How can a binder cover exposed hydrophobic side chains when they lie among carboxylates that resist burial? That is the problem posed by this site on a Bacteroidota protein containing a prokaryotic-type class I peptide chain release factor domain. The binder is a nanobody, numbered sequentially along its chain. All structures and binding effects described here are computed predictions, not measurements.

Target: MHILKKIAERVFDPELEFKATRSSGPGGQNVNKVNTKVSLRFDIHNSEFLVDRERQVLLTKYASKVTTEGVLIIDAQETRSQLQNKELAIQKFYELLSKAFKPKKIRLKTKPGKGAVQKRLNEKKAHGEKKANRRRLE

Starting nanobody: QVKLEESGGGLVQAGGSLRLSCAASGRTFDLLAMGWFRQTPGKERELVAAIIYERDSTHYADSVKGRFTISRDNAKSTVYLQMNSLKPEDTAVYYCAAKVEGARGHYWGPGTQVTVSS

Backbone model:
């Protein structure tokens, strides 16, 4: 199964672990209205839905979010709802995976027309080779 | 603690069918997912099919989609892999795997050989 399909179908969900902790607000006056931080943990090394190439991509791209044991950690504390923060953490996880594996648009070179010139030359070359090959086969 | 026991492997002619079974025993009420992986010598294990219980969803490798069907019993402790239109390329050791809440990694069965002759 291709990695983009694994992401779209959310096959990693059973491998996600969650821990909730209280996050303190600034100052001492917000003792009853603190957000609950949810930390999503995903073990890149031990995931059975990744192949080795995919592990290396994630470990490289997100090294600052990965522990020395290869565990990706993603936090969410945007709301006061633990359930909503859990769903936000899952959303962030799949966004990180998507960014790691979706092809980027090909950037054109800084010299305009280089890509267009190459395209026209390739089309002319392909047409000429087809005609020349027919004559040689005779 | 979960133990997996596989059955149904064997030798079959191309175009034939086999049905694999995997029974999970022990602490099975926390099962999150079960599935089938396969491995040929010298290659990494690959996912064949999975059931994710939380969303009651099924997933298939592209190479088996439309030919293989994963299913489960009502107790969610046994999964089946119906393998139709078998090809020689399906020859592998097939492993049952289970993910249990709170466990690191997956539990694995001992594997069952499937051999498809041309």
């Amino acid at each position: 199964m291709h990695i983009l399909k694994k992401i779209a179908e959310r096959v990693f969900d059973p491998e996600l672990e969650f821990k909730a902790t209280r996050s303190s607000g600034p100052g001492g006056q917000n003792v009853n209205k603190v957000n609950t931080k949810v930390s999503l943990r995903f073990d890149i090394h031990n995931s059975e839905f990744l192949v080795d190439r995919e592990r290396q991509v994630l470990l490289t791209k997100y090294a600052s979010k990965v522990t020395t044991e290869g565990v990706l950690i993603i936090d969410a504390q945007e709301t006061r709802s633990q359930l909503q923060n859990k769903e936000l953490a899952i959303q962030k996880f799949y966004e990180l995976l998507s960014k790691a594996f979706k092809p980027k648009k090909i950037r054109l070179k800084t010299k305009p027309g280089k890509g267009a010139v190459q395209k026209r030359l390739n089309e002319k070359k392909a047409h000429g080779e087809k005609k020349a090959n027919r004559r040689r086969l005779e | 603690q979960v133990k997996l026991e596989e059955s149904g492997g064997g030798l079959v002619q191309a175009g034939g069918s086999l049905r694999l079974s995997c029974a999970a025993s022990g602490r099975t009420f926390d099962l999150l997912a079960m599935g089938w992986f396969r491995q040929t010598p010298g290659k990494e294990r690959e996912l064949v099919a999975a059931i994710i219980y939380e969303r009651d969803s099924t997933h298939y490798a592209d190479s088996v989609k439309g030919r293989f069907t994963i299913s489960r019993d009502n107790a969610k402790s046994t999964v089946y892999l119906q393998m139709n239109s078998l090809k020689p390329e399906d020859t592998a050791v097939y492993y049952c795997a289970a993910k249990v809440e709170g466990a690191r990694g997956h539990y694995w069965g001992p594997g069952t050989q499937v051999t498809v002759s041309s």

At the start, binder Leu32, Ala33, Ile52 and Lys99 surround the target's Pro14, while framework residues cover the target's Glu48 and Phe49. Each variant mutates the working design, the best binder so far, and is compared with it.

## Three conservative exchanges

What do p.Ile52Leu, p.Lys99Ile and p.Arg104Lys do together? The modelled interface deteriorates. Originally, Ile52 rests against target Val11 and Pro14, Lys99 against Pro14, and Arg104 forms a salt bridge with target Asp43. The variant has no reliable pose, and no single mutation can be blamed.

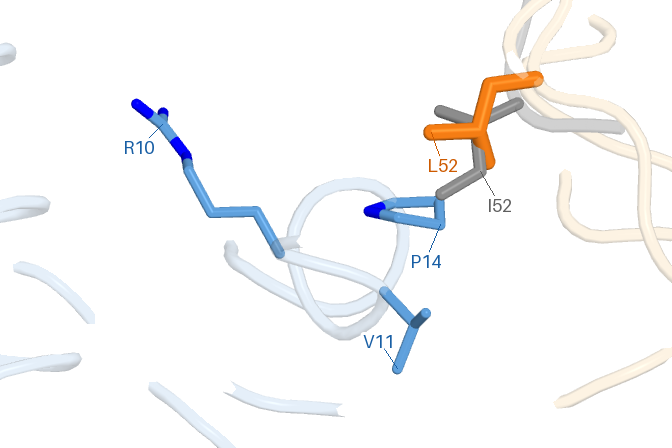
p.Ile52Leu overlaid on the earlier pose near target Arg10, Val11 and Pro14, with the old side chain gray, the new orange and target residues blue. Each close-up shows one of several predicted models, with close polar atoms joined by dashes; some don't hold up in repeat predictions, and the text doesn't count them.

## Two arginines and an isoleucine

How does the combination of p.Ile52Val, p.Arg55Lys and p.Arg104Asp fare? It is computed to be unfavorable. Arg55 normally hydrogen-bonds to the backbone of target Glu9 and Arg10 and pairs with Asp13. Lysine offers fewer donors, valine less surface, and Asp104 could repel target Asp43. With the pose uncertain, these remain possibilities.

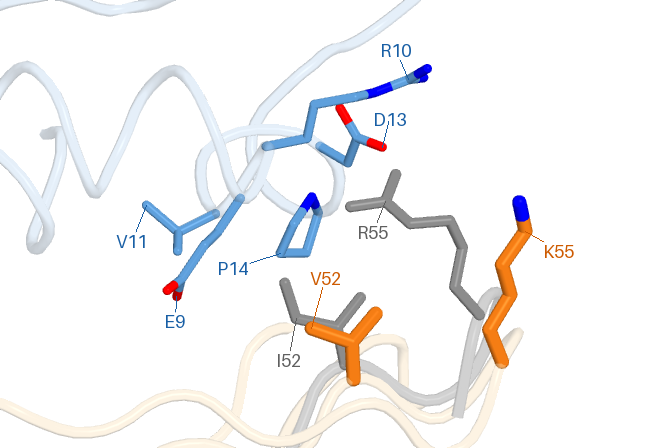
p.Arg55Lys and p.Ile52Val on the earlier pose, beside target Glu9, Arg10, Val11, Asp13 and Pro14.

## Glutamate at 58

What follows from p.Thr58Glu in CDR2? The modelled interface deteriorates. Thr58 has no lasting contact with the target, and the variant cannot be placed reliably, so contacts offer no explanation.

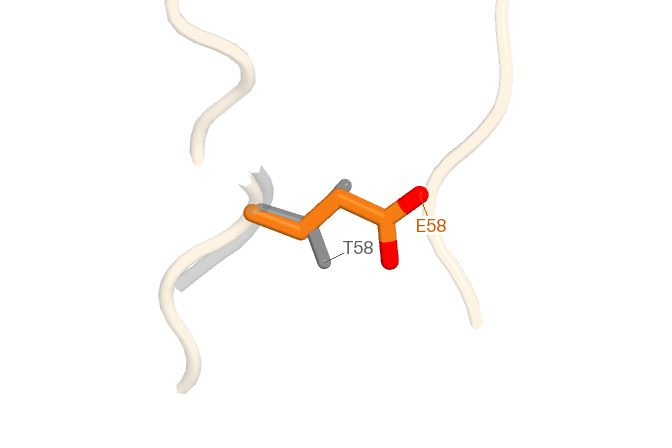
p.Thr58Glu on the earlier pose, with no target residue near enough to draw.

## A change in each loop

What is the effect of p.Ala33Asp, p.Ile52His and p.Arg104Pro? The set is computed to be unfavorable. Two nonpolar neighbors of target Pro14 become polar, and the salt bridge to target Asp43 loses its cation. Either could hurt, but no dependable pose emerges.

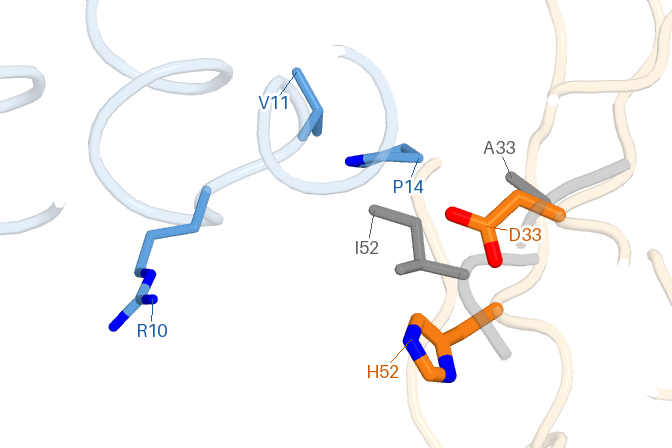
p.Ile52His and p.Ala33Asp on the earlier pose, near target Arg10, Val11 and Pro14.

## Arginine at 58

What does p.Thr58Arg do? The modelled interface improves greatly, and this variant becomes the working design. Like threonine, Arg58 makes no persistent target contact, although the backbone of nearby binder Tyr60 gains a hydrogen bond to target Lys5. Since glutamate had the opposite effect, positive charge may complement the acidic site from a distance, but that is an inference.

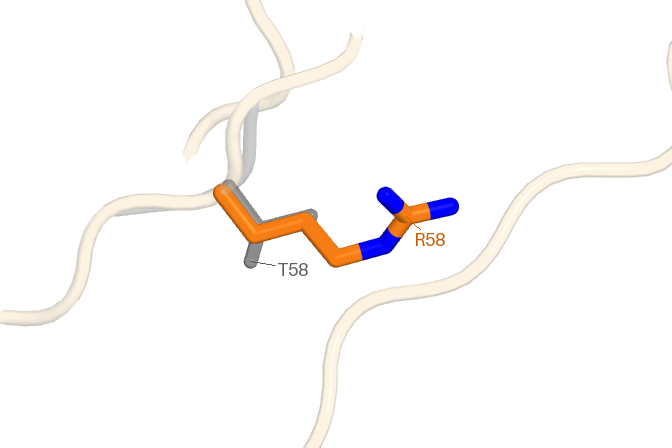
p.Thr58Arg, with no target residue close enough to show.

## Phenylalanine at 32

How does p.Leu32Phe in CDR1 compare? It is computed to be strongly unfavorable. Leu32 lies against target Pro14, where a rigid aromatic ring may fit poorly. The variant's placement is too uncertain to confirm this.

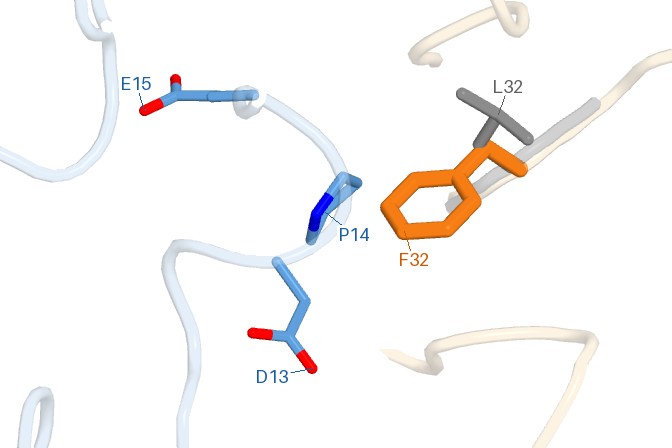
p.Leu32Phe on the earlier pose, beside target Asp13, Pro14 and Glu15.

## Proline at 32

And p.Leu32Pro? The modelled interface deteriorates sharply, leaving no trustworthy pose. Proline reaches less far toward target Pro14 and constrains the backbone, which might reshape CDR1.

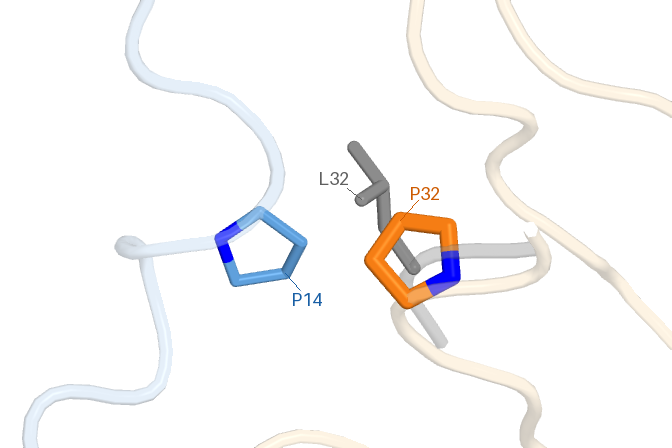
p.Leu32Pro on the earlier pose, next to target Pro14.

## Positions 32, 50 and 52

What comes of p.Leu32Ser, p.Ala50Gln and p.Ile52Pro? Together they are computed to be highly unfavorable. Both branched side chains at target Pro14 disappear, and a larger polar group replaces Ala50, which only grazes target Phe49. Lost hydrophobic cover is a plausible cause, though the new contacts are unresolved.

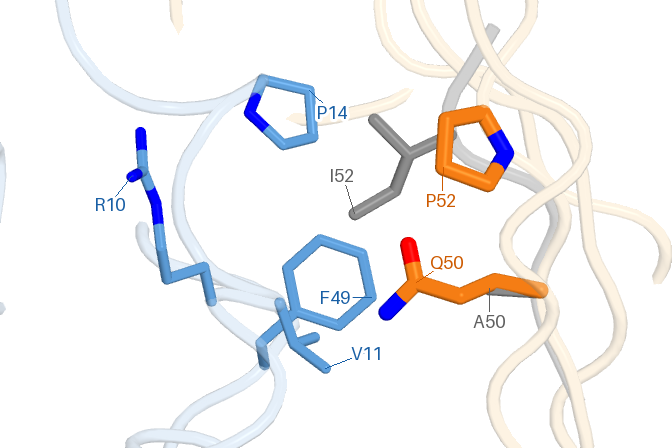
p.Ile52Pro and p.Ala50Gln on the earlier pose, with target Arg10, Val11, Pro14 and Phe49.

## Two valines

What happens with p.Ala33Val and p.Ile52Val? A large deterioration appears in the modelled interface. Both positions border target Pro14, and one grows as the other shrinks. No convincing pose results, suggesting that shape matters as well as hydrophobicity.

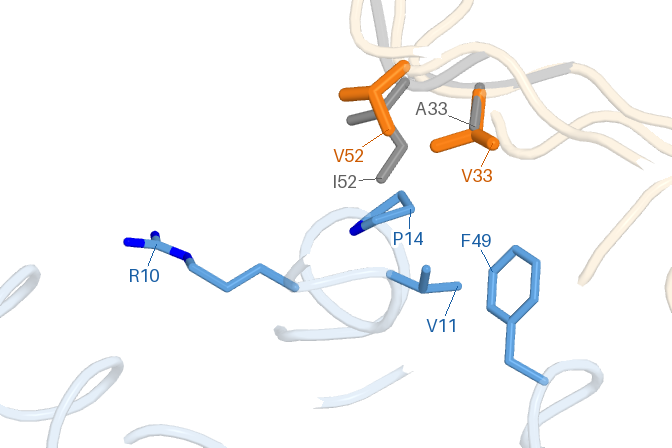
p.Ile52Val and p.Ala33Val on the earlier pose, near target Arg10, Val11, Pro14 and Phe49.

## Glutamate at 32

How does p.Leu32Glu fare? It is computed to be very unfavorable. A carboxylate replaces leucine's nonpolar contact with target Pro14, in an already acidic stretch. Desolvation or repulsion could be responsible, but the pose is undetermined.

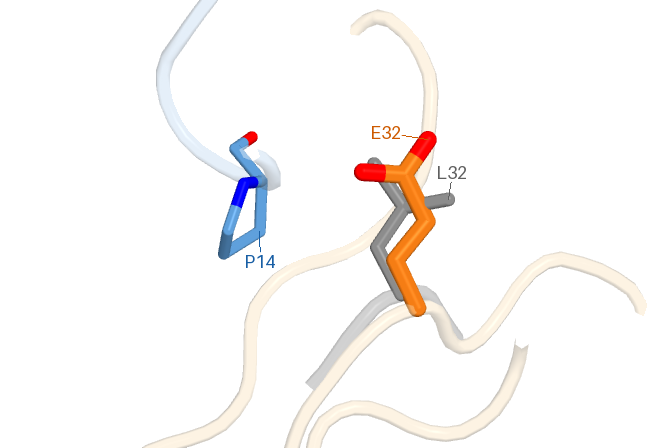
p.Leu32Glu on the earlier pose, facing target Pro14.

## Methionine and threonine

What about p.Leu32Met with p.Ile52Thr? The modelled interface deteriorates greatly and has no settled arrangement. Methionine is more flexible than leucine, and threonine brings a hydroxyl toward target Val11 and Pro14. Their effects cannot be separated.

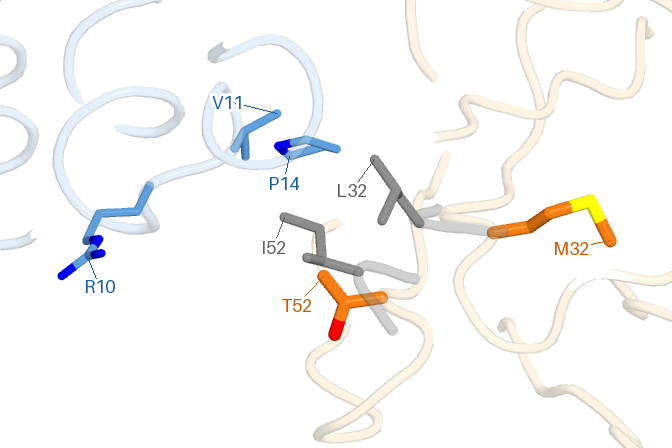
p.Ile52Thr and p.Leu32Met on the earlier pose, by target Arg10, Val11 and Pro14.

## Arginine at 106

What does p.His106Arg do in CDR3? The mutation is computed to be strongly unfavorable. His106 sits against target Glu15 and Glu48, yet the cationic replacement yields no credible pose. A compact ring may matter more here than opposite charge.

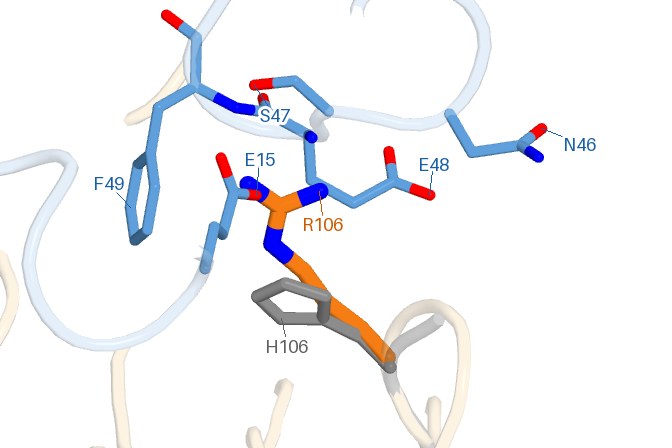
p.His106Arg on the earlier pose, among target Glu15, Asn46, Ser47, Glu48 and Phe49.

## Serine at 29

How does p.Phe29Ser behave? The modelled interface deteriorates severely. Phe29 has no stable target contact and the variant has no reliable placement, so contacts do not explain this. The ring may support CDR1 from within.

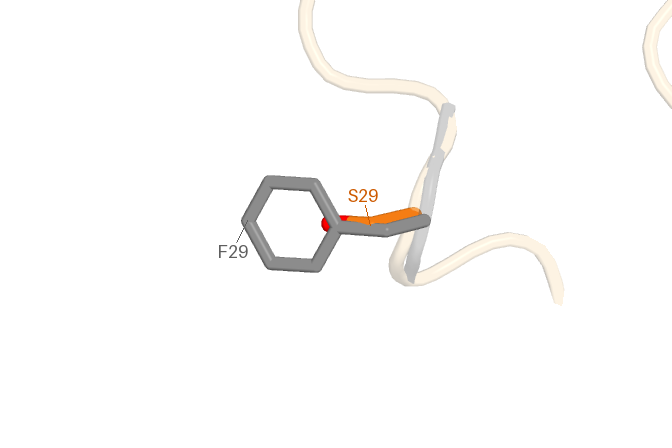
p.Phe29Ser on the earlier pose, with no target residue in drawing range.

## Positions 55, 101 and 106

What results from p.Arg55Gln, p.Glu101Arg and p.His106Phe? The combination is computed to be favorable and becomes the working design.

The pose shifts. Position 55 gives up its backbone hydrogen bonds to target Glu9 and Arg10 and its Asp13 salt bridge, but escapes the like charge of Arg10. Gln55 instead bonds to the backbone of target Asp13 and lies against that residue, Phe18 and Ile90. Position 101, previously without a steady partner, now brushes target Glu17 and Phe18. Phe106 keeps histidine's contacts with target Glu15 and Glu48 and adds Pro14, consistent with a preference for a ring.

Binder Leu47 and Ala50 also reach target Pro14, and Leu32 meets target Glu17, while binder Glu44 leaves target Val51 and Asp52. The gain cannot be assigned to any one mutation.

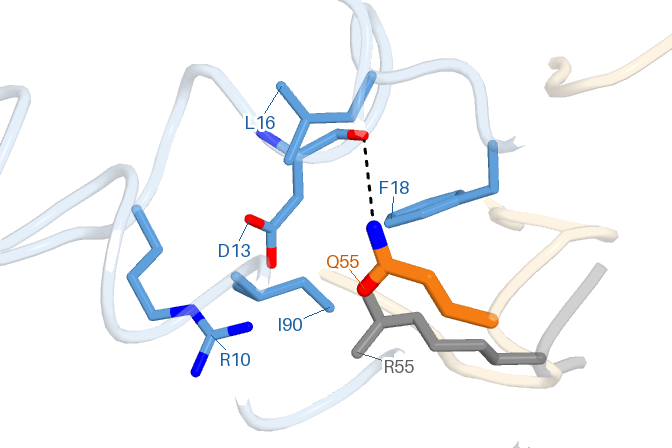
p.Arg55Gln, with the old binder laid onto the new pose, near target Arg10, Asp13, Leu16, Phe18 and Ile90.

## Valine and leucine

What do p.Leu32Val and p.Ile52Leu do together? The modelled interface improves, and both are carried forward. Leu32 was lying against target Glu17, whereas Val32 only skims Pro14, Leu16 and Glu17. Leu52 retains isoleucine's contacts with target Asp13 and Pro14. Binder Arg101 gains a hydrogen bond to the target's Phe18 backbone, while binder Lys99 stops packing against Glu17.

The smaller valine may let CDR3 settle, though neither mutation is isolated. Leu52 also appeared in an unfavorable variant, with different partners and before the pose shifted, so context probably matters.

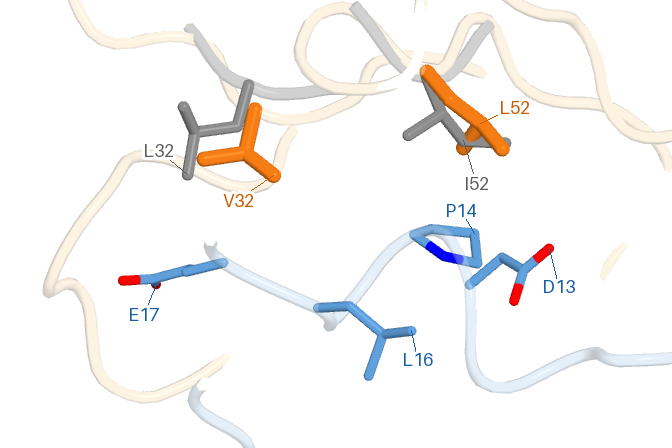
p.Ile52Leu and p.Leu32Val beside target Asp13, Pro14, Leu16 and Glu17.

## What the predictions favor

The best design carries p.Leu32Val, p.Ile52Leu, p.Arg55Gln, p.Thr58Arg, p.Glu101Arg and p.His106Phe. Its modelled interface is confidently placed and greatly improved over the start.

Final nanobody: QVKLEESGGGLVQAGGSLRLSCAASGRTFDLVAMGWFRQTPGKERELVAAILYEQDSRHYADSVKGRFTISRDNAKSTVYLQMNSLKPEDTAVYYCAAKVRGARGFYWGPGTQVTVSS

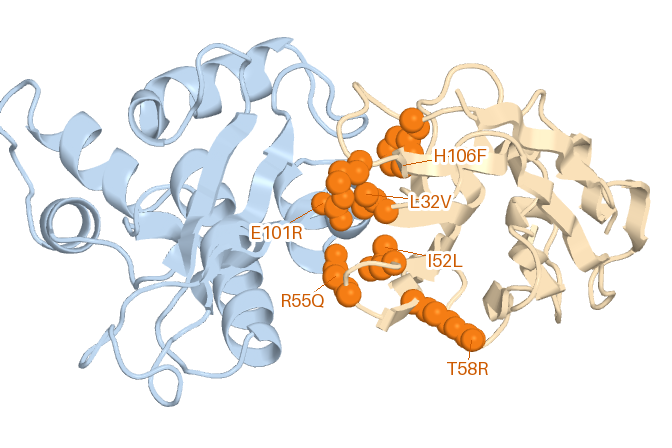
The whole final complex, with the target pale blue, the binder pale orange and mutated side chains as orange spheres.

The predictions favor a nonpolar enclosure for target Pro14, built from binder Ala33, Leu47, Leu52 and Phe106, with a modest aliphatic residue at 32. Binder Phe37, Leu47, Phe106 and Trp108 together cover target Glu48 and Phe49.

Polar groups secure the edges. Binder Gln55 bonds to the target's Asp13 backbone, and Glu54 and Arg101 to its Phe18 backbone. Binder Lys99 pairs with target Glu17, and binder Glu44 with target Lys6. Arginine at 58 gives the only gain traceable to one mutation, despite lacking a steady contact.

In the earlier pose, the predictions argue against phenylalanine, proline or glutamate at 32, glutamate at 58, arginine at 106 and serine at 29. Polar residues at 33 and 52 also look risky, though they appear only in combinations.